# Reshaping an antibody against a DUF2283 protein

An aspartate on a strand of the target, a bacterial DUF2283 domain-containing protein, lay within reach of both the heavy chain (HC) and light chain (LC) of an antibody Fv. A script made swaps in this antibody, each trial building on the running best. All structures and effects on binding were computed, not measured.

Target sequence: MTPTVKYRSEDNAAYIRLSQQKIVDSAEVAPDVVFDYDAEGRIVGIELLDARRQLSPELLVEAA

Starting design: VH: EVQLVQSGAEVKKPGESLKISCKGSGYDFNKHTIGWVRQMPGKGLEWMGIIGLLGNYIRYSPSFQGQVTISADKSITTAYLQWSSLKASDTAMYYCARLWYDGDFPSYDLWGQGTLVTVSS VL: DIVMTQTPLSSPVTLGQPASISCRSSQSLLHILGFTDLSWLQQRPGQPPRLLIYEVSNRFSGVPDRFSGSGAGTDFTLKISRVEAEDVGVYYCMQTHRSPWTFGGGTKVEIK

Predicted starting complex, target first:
């Protein structure tokens, strides 16, 4: 699948979805950066908390 | 019938090794994740870790990392929990459970009957 | 680690009366995809746990409608509208939001 980015302005959080597999584990790998993993250990998605600090304004406008 | 059947109760001494088993039947075992949960006598539930069988992904709770080994044999649809050197504080009931999903939401829908491990001098 | 705090520790209840169990998490369980990572388990005496409620309020297959779950964010409640003898046991909330997955300390429901 093509990766997608979704931004929730109300929560100041963004999600980069990389696959349709089920999440079996979620771990914070750096402050405000969470990787969601599938049963094979591959990244399903990336949760970006405090997204305005971490992503360009141009991306956030398009992802909203 | 869809079930998880665990190996029988164990009575051991400190320092001995132990490997207990959890056999799944009646469903596609290799497409699921198995979790292990400890319950000390008279206490609550503690998550020990998981094994995702599609790619043999293993995640331990930090409290159990280095204390136990989680593994599986896909050819006989069996997950394992093992200790290289038991302690008296390992005395507990141990459950295996299957991770189930409704959409993206995980939960433990199927539980084994439990394996009582008693470690005493 | 996400700490899950249950109250009360023990809930003696007269048959046919309601019971209410509270669970609080040390941080929000709301996933960015919109689901809330909170489940409830029942453990009857001498039995393994079983799933009652998933994603805050959804009854698992075979669970009677006298069980209901509610809440959001960090505050969650399990209610039994009319307690029956078979409802005796220990109830646990569980979060699956962040590794390690953690349980509440349990609430013992018993008939007085």

Numbering is sequential along each chain. Antibody residues carry HC or LC, and unprefixed residues belong to the target.

In the starting model, that aspartate, D25, formed a salt bridge with HC R59 and hydrogen bonds with HC Y57 and LC S99. CDR-H2 lay against the loop from A39 to G41, CDR-H3 covered K22 to V24, and CDR-L1 rested on A13, A14, Y15 and E47.

## 1. HC P106->L and LC D37->N

HC P106->L with LC D37->N was predicted to enhance affinity over the starting design. The CDR-H3 proline had made no lasting contact, whereas leucine packed against hydrophobic I23 and V24, although HC Y101 let go of I23 and HC Y57 of V24. LC position 37, in CDR-L1, had no steady contact in either form. Neither swap could be credited alone, and both were carried forward.

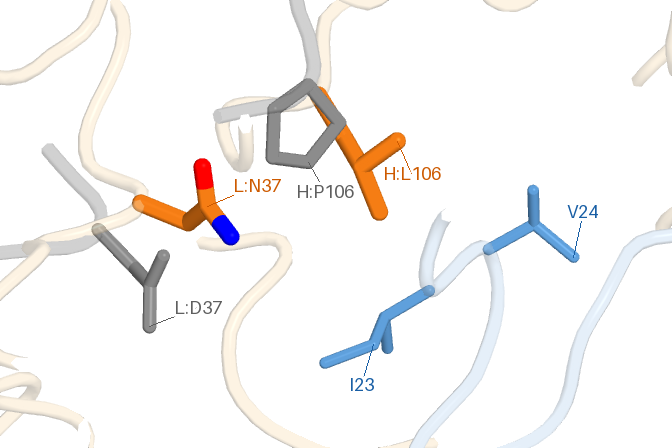
HC P106->L and LC D37->N are shown with I23 and V24, with old side chains gray, new ones orange and target residues blue. In every panel, a dashed line is a polar contact in that particular model; the text goes by what most predictions agree on, which may be fewer bonds.

## 2. HC G52->R and HC L99->K

The pair HC G52->R and HC L99->K fell far short of the running best in the prediction. The CDR-H2 glycine had grazed A39, and the CDR-H3 leucine had packed against V24. The variant could not be placed reliably, so crowding by arginine and burial of the lysine's charge were only possible explanations.

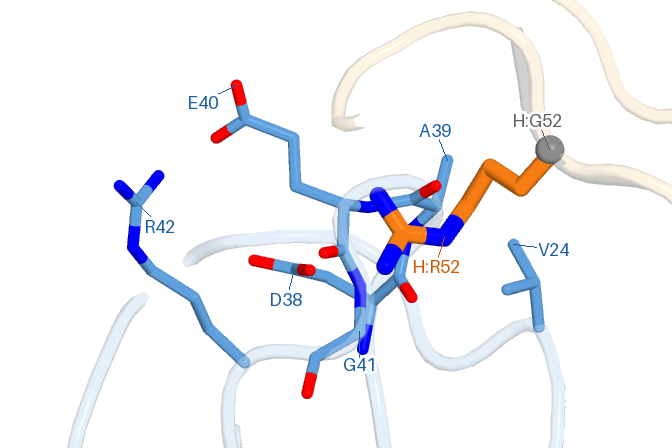
HC G52->R is shown with V24 and D38 to R42, the variant laid onto the earlier design's pose.

## 3. HC L54->M

With HC L54->M, the modelled association seemed to hold. In CDR-H2, leucine had touched A39 and E40, while methionine kept only E40. One hydrophobic side chain apparently stood in for the other, and leucine stayed.

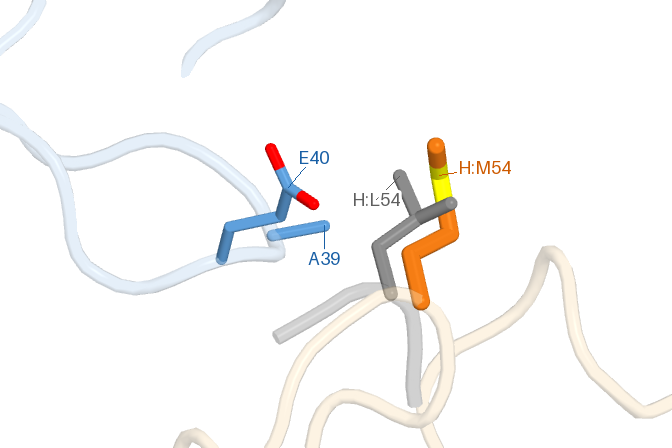
HC L54->M is shown beside A39 and E40.

## 4. HC G55->F

HC G55->F was expected to come out behind the running best if tested. Glycine had only brushed A39 and E40. Phenylalanine packed against E40 and hydrogen-bonded to it through its own backbone, but HC I50 lost contact with D25. The bulky ring may have shifted CDR-H2, costing more than it added.

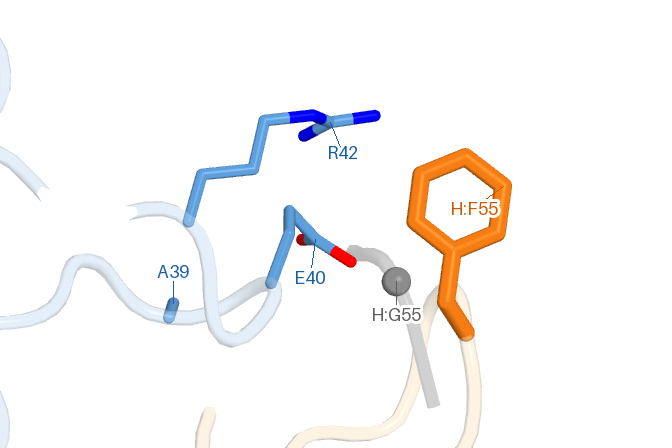
HC G55->F is shown with A39, E40 and R42.

## 5. LC S99->L

LC S99->L was predicted to render the binder far less potent at binding. This CDR-L3 serine had formed a backbone-to-backbone hydrogen bond with S26. Leucine lost that bond and lay against V24 and D25, while HC I50 and HC Y57 stopped packing against D25. New HC backbone bonds to E40 and K22 did not compensate. A small side chain probably let the loop approach the target strand closely.

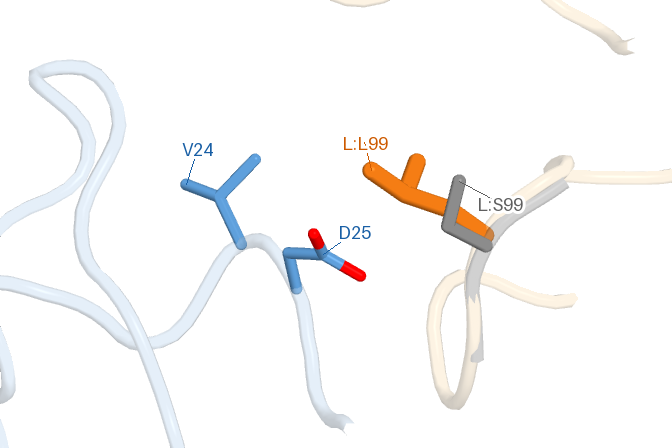
LC S99->L is shown with V24 and D25, the old binder laid onto the new pose.

## 6. HC I50->R

HC I50->R was classed as affinity-preserving in the prediction. The CDR-H2 isoleucine had rested against D25. Arginine formed a salt bridge there, packed against V24 and A39, and hydrogen-bonded to the backbone of D38 and A39. However, HC Y57 lost its hold on D25 and HC L106 left I23. Gains and losses seemed to cancel, and isoleucine stayed.

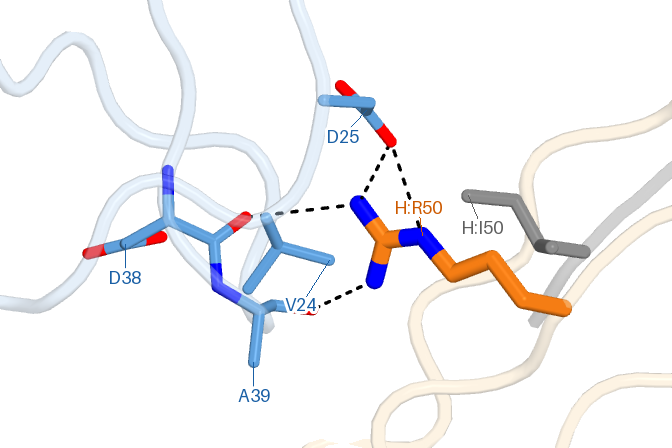
HC I50->R is shown among V24, D25, D38 and A39.

## 7. LC H31->Y and LC I32->F

LC H31->Y with LC I32->F was predicted to reduce affinity relative to the running best. In CDR-L1, histidine had hydrogen-bonded to D36 and E47, whereas tyrosine bonded to D36 and Y15. Phenylalanine kept the isoleucine's partners and also reached K6, R8 and A14. Losing the bond to E47 may have outweighed the wider coverage, though the swaps were not separated.

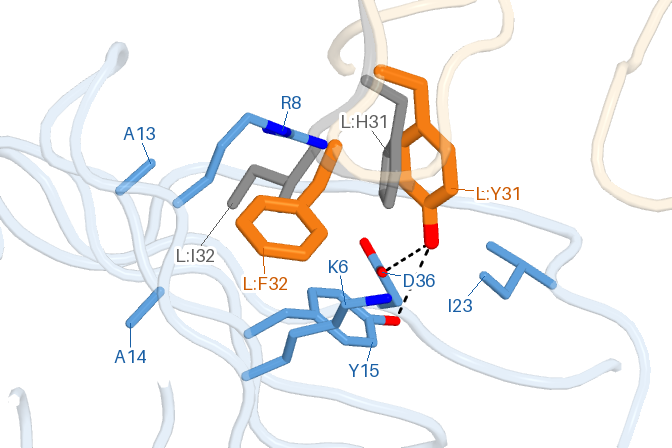
LC H31->Y and LC I32->F are shown with target residues including R8, A13, Y15 and D36.

## 8. LC W101->R

LC W101->R outperformed the running best in the computed comparison. The CDR-L3 tryptophan had scarcely reached V24 and D25. Arginine formed a salt bridge with D25 and a hydrogen bond to the V24 backbone, and LC S99 gained contact with A27, although HC L106 slipped off I23. A long, positive hydrogen-bond donor plausibly suited this acidic spot, and the swap was carried forward.

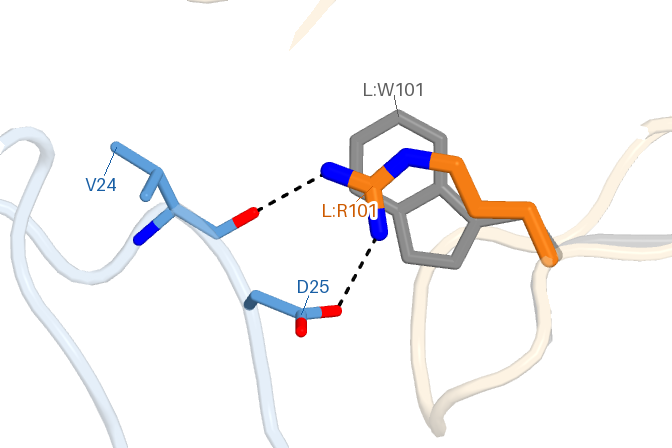
LC W101->R is shown beside V24 and D25.

## 9. LC I32->H

With LC I32->H, the modelled association seemed to deteriorate. Isoleucine had packed against R8, A13, A14, Y15 and E47. Histidine hydrogen-bonded to E47 and, through its backbone, to R8, but no longer packed against R8 or A14, and LC H31 lost its packing on E47. This patch appeared to prefer an aliphatic side chain to extra polar bonds.

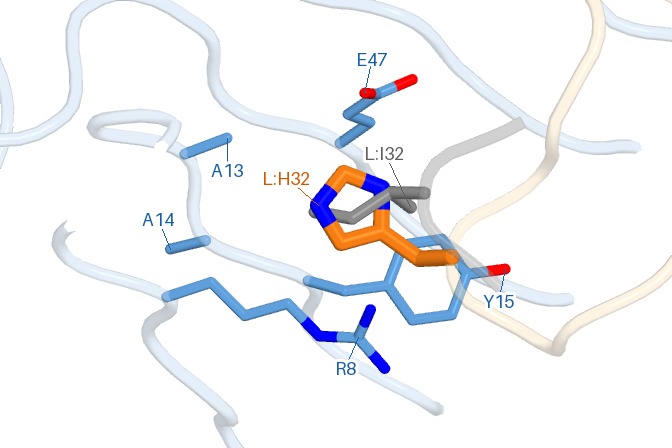
LC I32->H is shown with R8, A13, A14, Y15 and E47.

## 10. HC L53->P

HC L53->P was expected to finish ahead of the running best in a test. Leucine had made no stable contact, and proline only skimmed A39. Nearby, HC N56 gained a hydrogen bond to E40, while LC F35 lost contact with I23. Proline restricts the backbone and may have helped indirectly by shaping CDR-H2. It was carried forward.

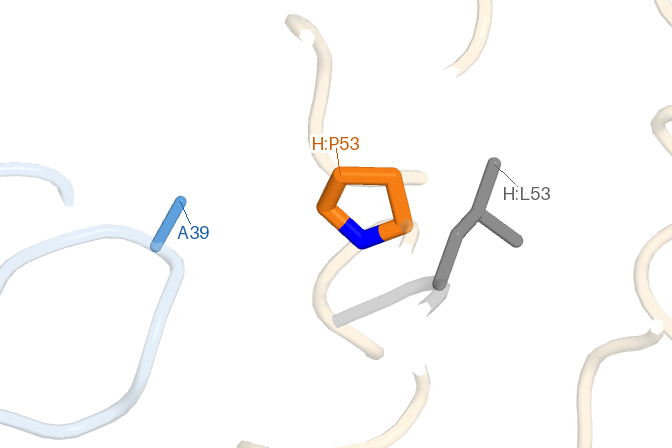
HC L53->P is shown near A39.

## 11. LC L33->Y and LC R101->Y

LC L33->Y with LC R101->Y made the binder far less potent at binding, by prediction. At LC position 33, tyrosine kept the leucine's contact with Y15 and added R17. At LC position 101, a hydrogen bond to D25 replaced the salt bridge and the bond to V24. HC N56 also lost its bond to E40. Removing the charge was a likely cost, but either swap could have contributed.

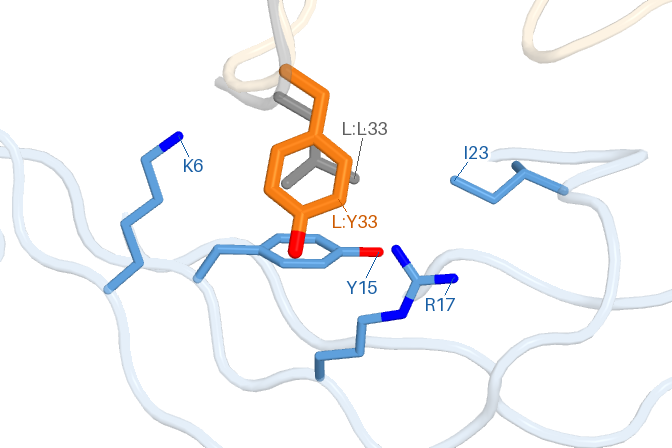
LC L33->Y is shown with K6, Y15, R17 and I23.

## 12. HC N56->S

HC N56->S was computed to be affinity-preserving. The CDR-H2 asparagine had packed against E40 and hydrogen-bonded to it, while the shorter serine hardly reached it. That bond therefore seemed dispensable, and unlikely to explain trial 10 by itself. Asparagine stayed.

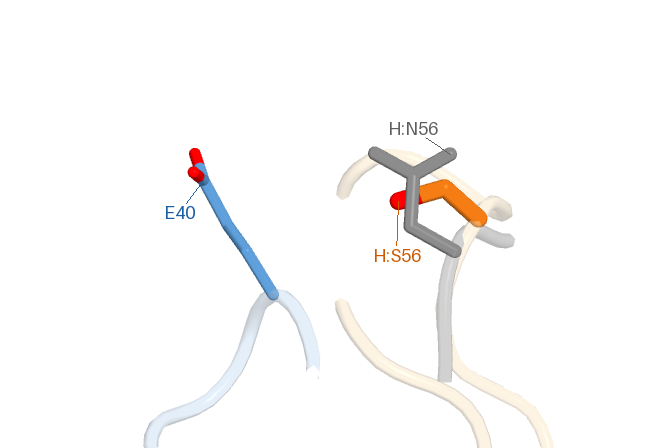
HC N56->S is shown beside E40.

## 13. HC L54->I and HC Y57->T

HC L54->I with HC Y57->T was predicted to lower affinity compared with the running best. Isoleucine kept the leucine's contact with E40 and added a backbone hydrogen bond. Tyrosine had bonded to D25 and spanned Y37, E40 and G41, whereas threonine reached only E40. Loss of the ring's reach was the likelier cause, although it was not tested alone.

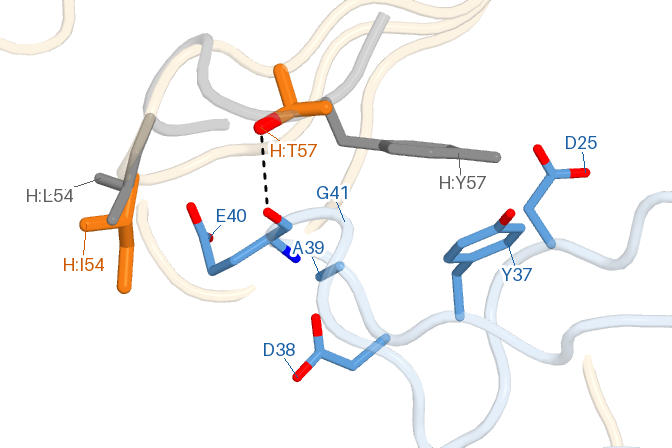
HC L54->I and HC Y57->T are shown with D25 and Y37 to G41.

## 14. HC G52->Y and HC P53->W

The pair HC G52->Y and HC P53->W underperformed the running best in the model. Both old residues had lightly touched A39. Tyrosine packed against V24, D25 and A39, while tryptophan found no steady partner. HC I50 and HC Y57 lost their packing on D25, suggesting that the added bulk displaced useful neighbors.

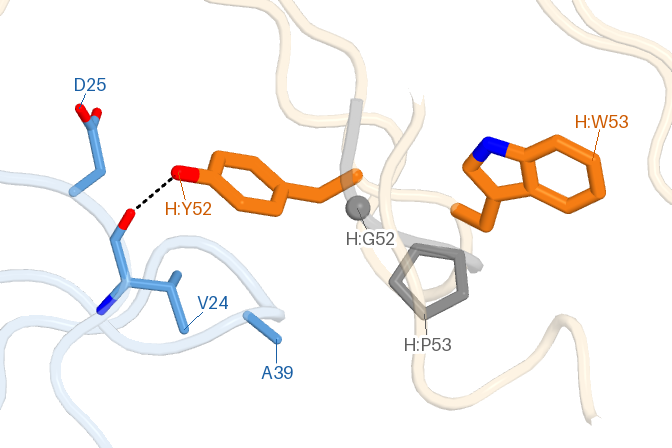
HC G52->Y and HC P53->W are shown with V24, D25 and A39.

## 15. HC L106->P

With HC L106->P, a return to the starting residue, the predicted association appeared unchanged. Packing against I23 and V24 vanished at this position, but HC Y101 regained its hydrogen bond to the I23 backbone and HC D104 formed a salt bridge with K22. CDR-H3 seemed to have comparable alternative arrangements, a caution against crediting leucine for trial 1. The running best kept leucine.

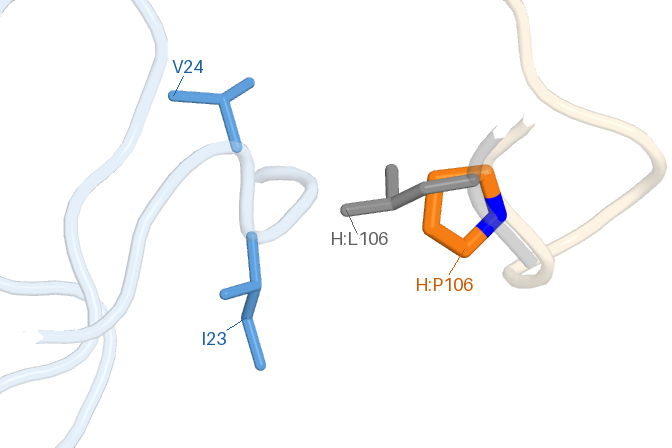
HC L106->P is shown with I23 and V24.

## 16. HC T33->F and LC L33->F

HC T33->F with LC L33->F was expected to land far behind the running best. In CDR-H1, phenylalanine pressed against V24 and A39, which threonine had only grazed. In CDR-L1, it added R17 and I23 to the leucine's contact with Y15. Meanwhile HC L54 lost its packing on E40, and the hydrogen bonds from HC N56 to E40 and HC G103 to K22 disappeared. One or both rings may have propped the interface open.

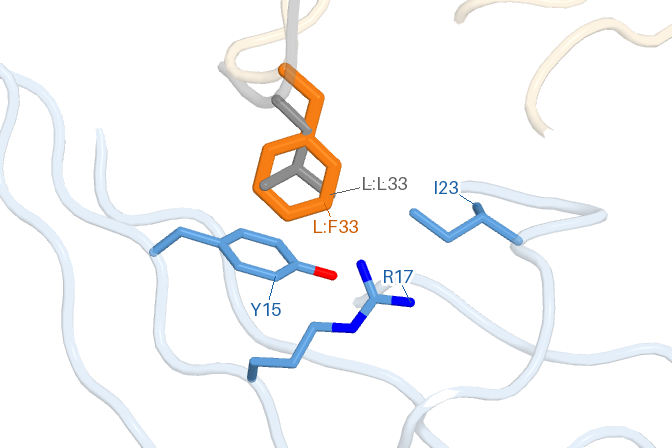
LC L33->F is shown with Y15, R17 and I23.

## 17. HC N56->R

HC N56->R was predicted to leave the binder about equally potent at binding. Arginine gave up the asparagine's contacts with E40 and sat near the like charge of R42. These contacts did not explain the lack of a penalty, though a flexible side chain might be screened by water. The swap was not kept.

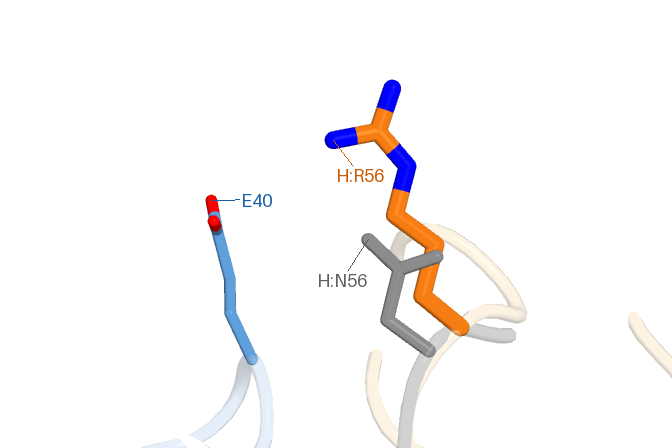
HC N56->R is shown near E40.

## The final design

The overall best came from trial 10 and carried HC L53->P, HC P106->L, LC D37->N and LC W101->R. It was predicted to be far better than the starting design, and its interface was modelled with confidence.

Final design: VH: EVQLVQSGAEVKKPGESLKISCKGSGYDFNKHTIGWVRQMPGKGLEWMGIIGPLGNYIRYSPSFQGQVTISADKSITTAYLQWSSLKASDTAMYYCARLWYDGDFLSYDLWGQGTLVTVSS VL: DIVMTQTPLSSPVTLGQPASISCRSSQSLLHILGFTNLSWLQQRPGQPPRLLIYEVSNRFSGVPDRFSGSGAGTDFTLKISRVEAEDVGVYYCMQTHRSPRTFGGGTKVEIK

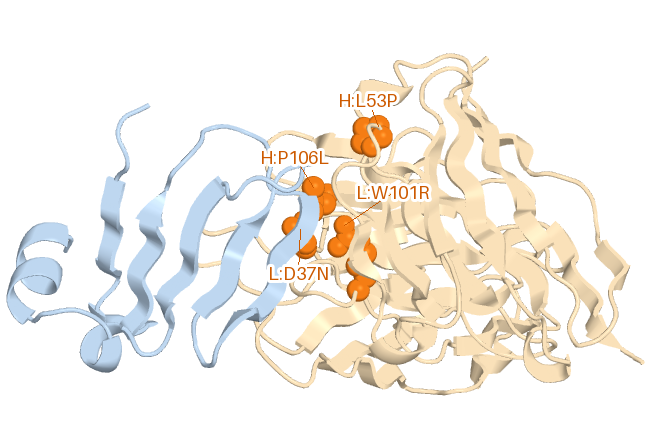
The whole final complex is shown with the target pale blue, the binder pale orange and side chains that differ from the start as orange spheres.

## What this target wants from a binder

The predictions favored positive charge and hydrogen-bond donors around D25, supplied by LC R101, HC R59 and HC Y57. Placement mattered: arginine helped at LC position 101, where it replaced a marginal contact, but brought no net gain at HC position 50, where HC Y57 lost D25 in exchange.

Beside this center, they favored small LC S99 pairing its backbone with S26, and retained hydrophobic HC L99 against V24. On the Y15 face, the preferred combination was aliphatic LC I32 and LC L33, with LC H31 bonding to D36 and E47 and LC R98 forming a salt bridge with E47. CDR-H2 fared best with proline at HC position 53 and glycines at 52 and 55, while HC positions 54, 56 and 106 tolerated the single swaps tried on the running best.

The predictions argued against bulk at LC position 99 or HC position 55, and against histidine at LC position 32. Less certainly, since those swaps came in pairs, they disfavored new aromatic rings in CDR-L1 or at HC position 33, large residues at HC position 52, lysine at HC position 99 and shortening HC Y57. Larger side chains often gained contacts of their own while their neighbors lost theirs.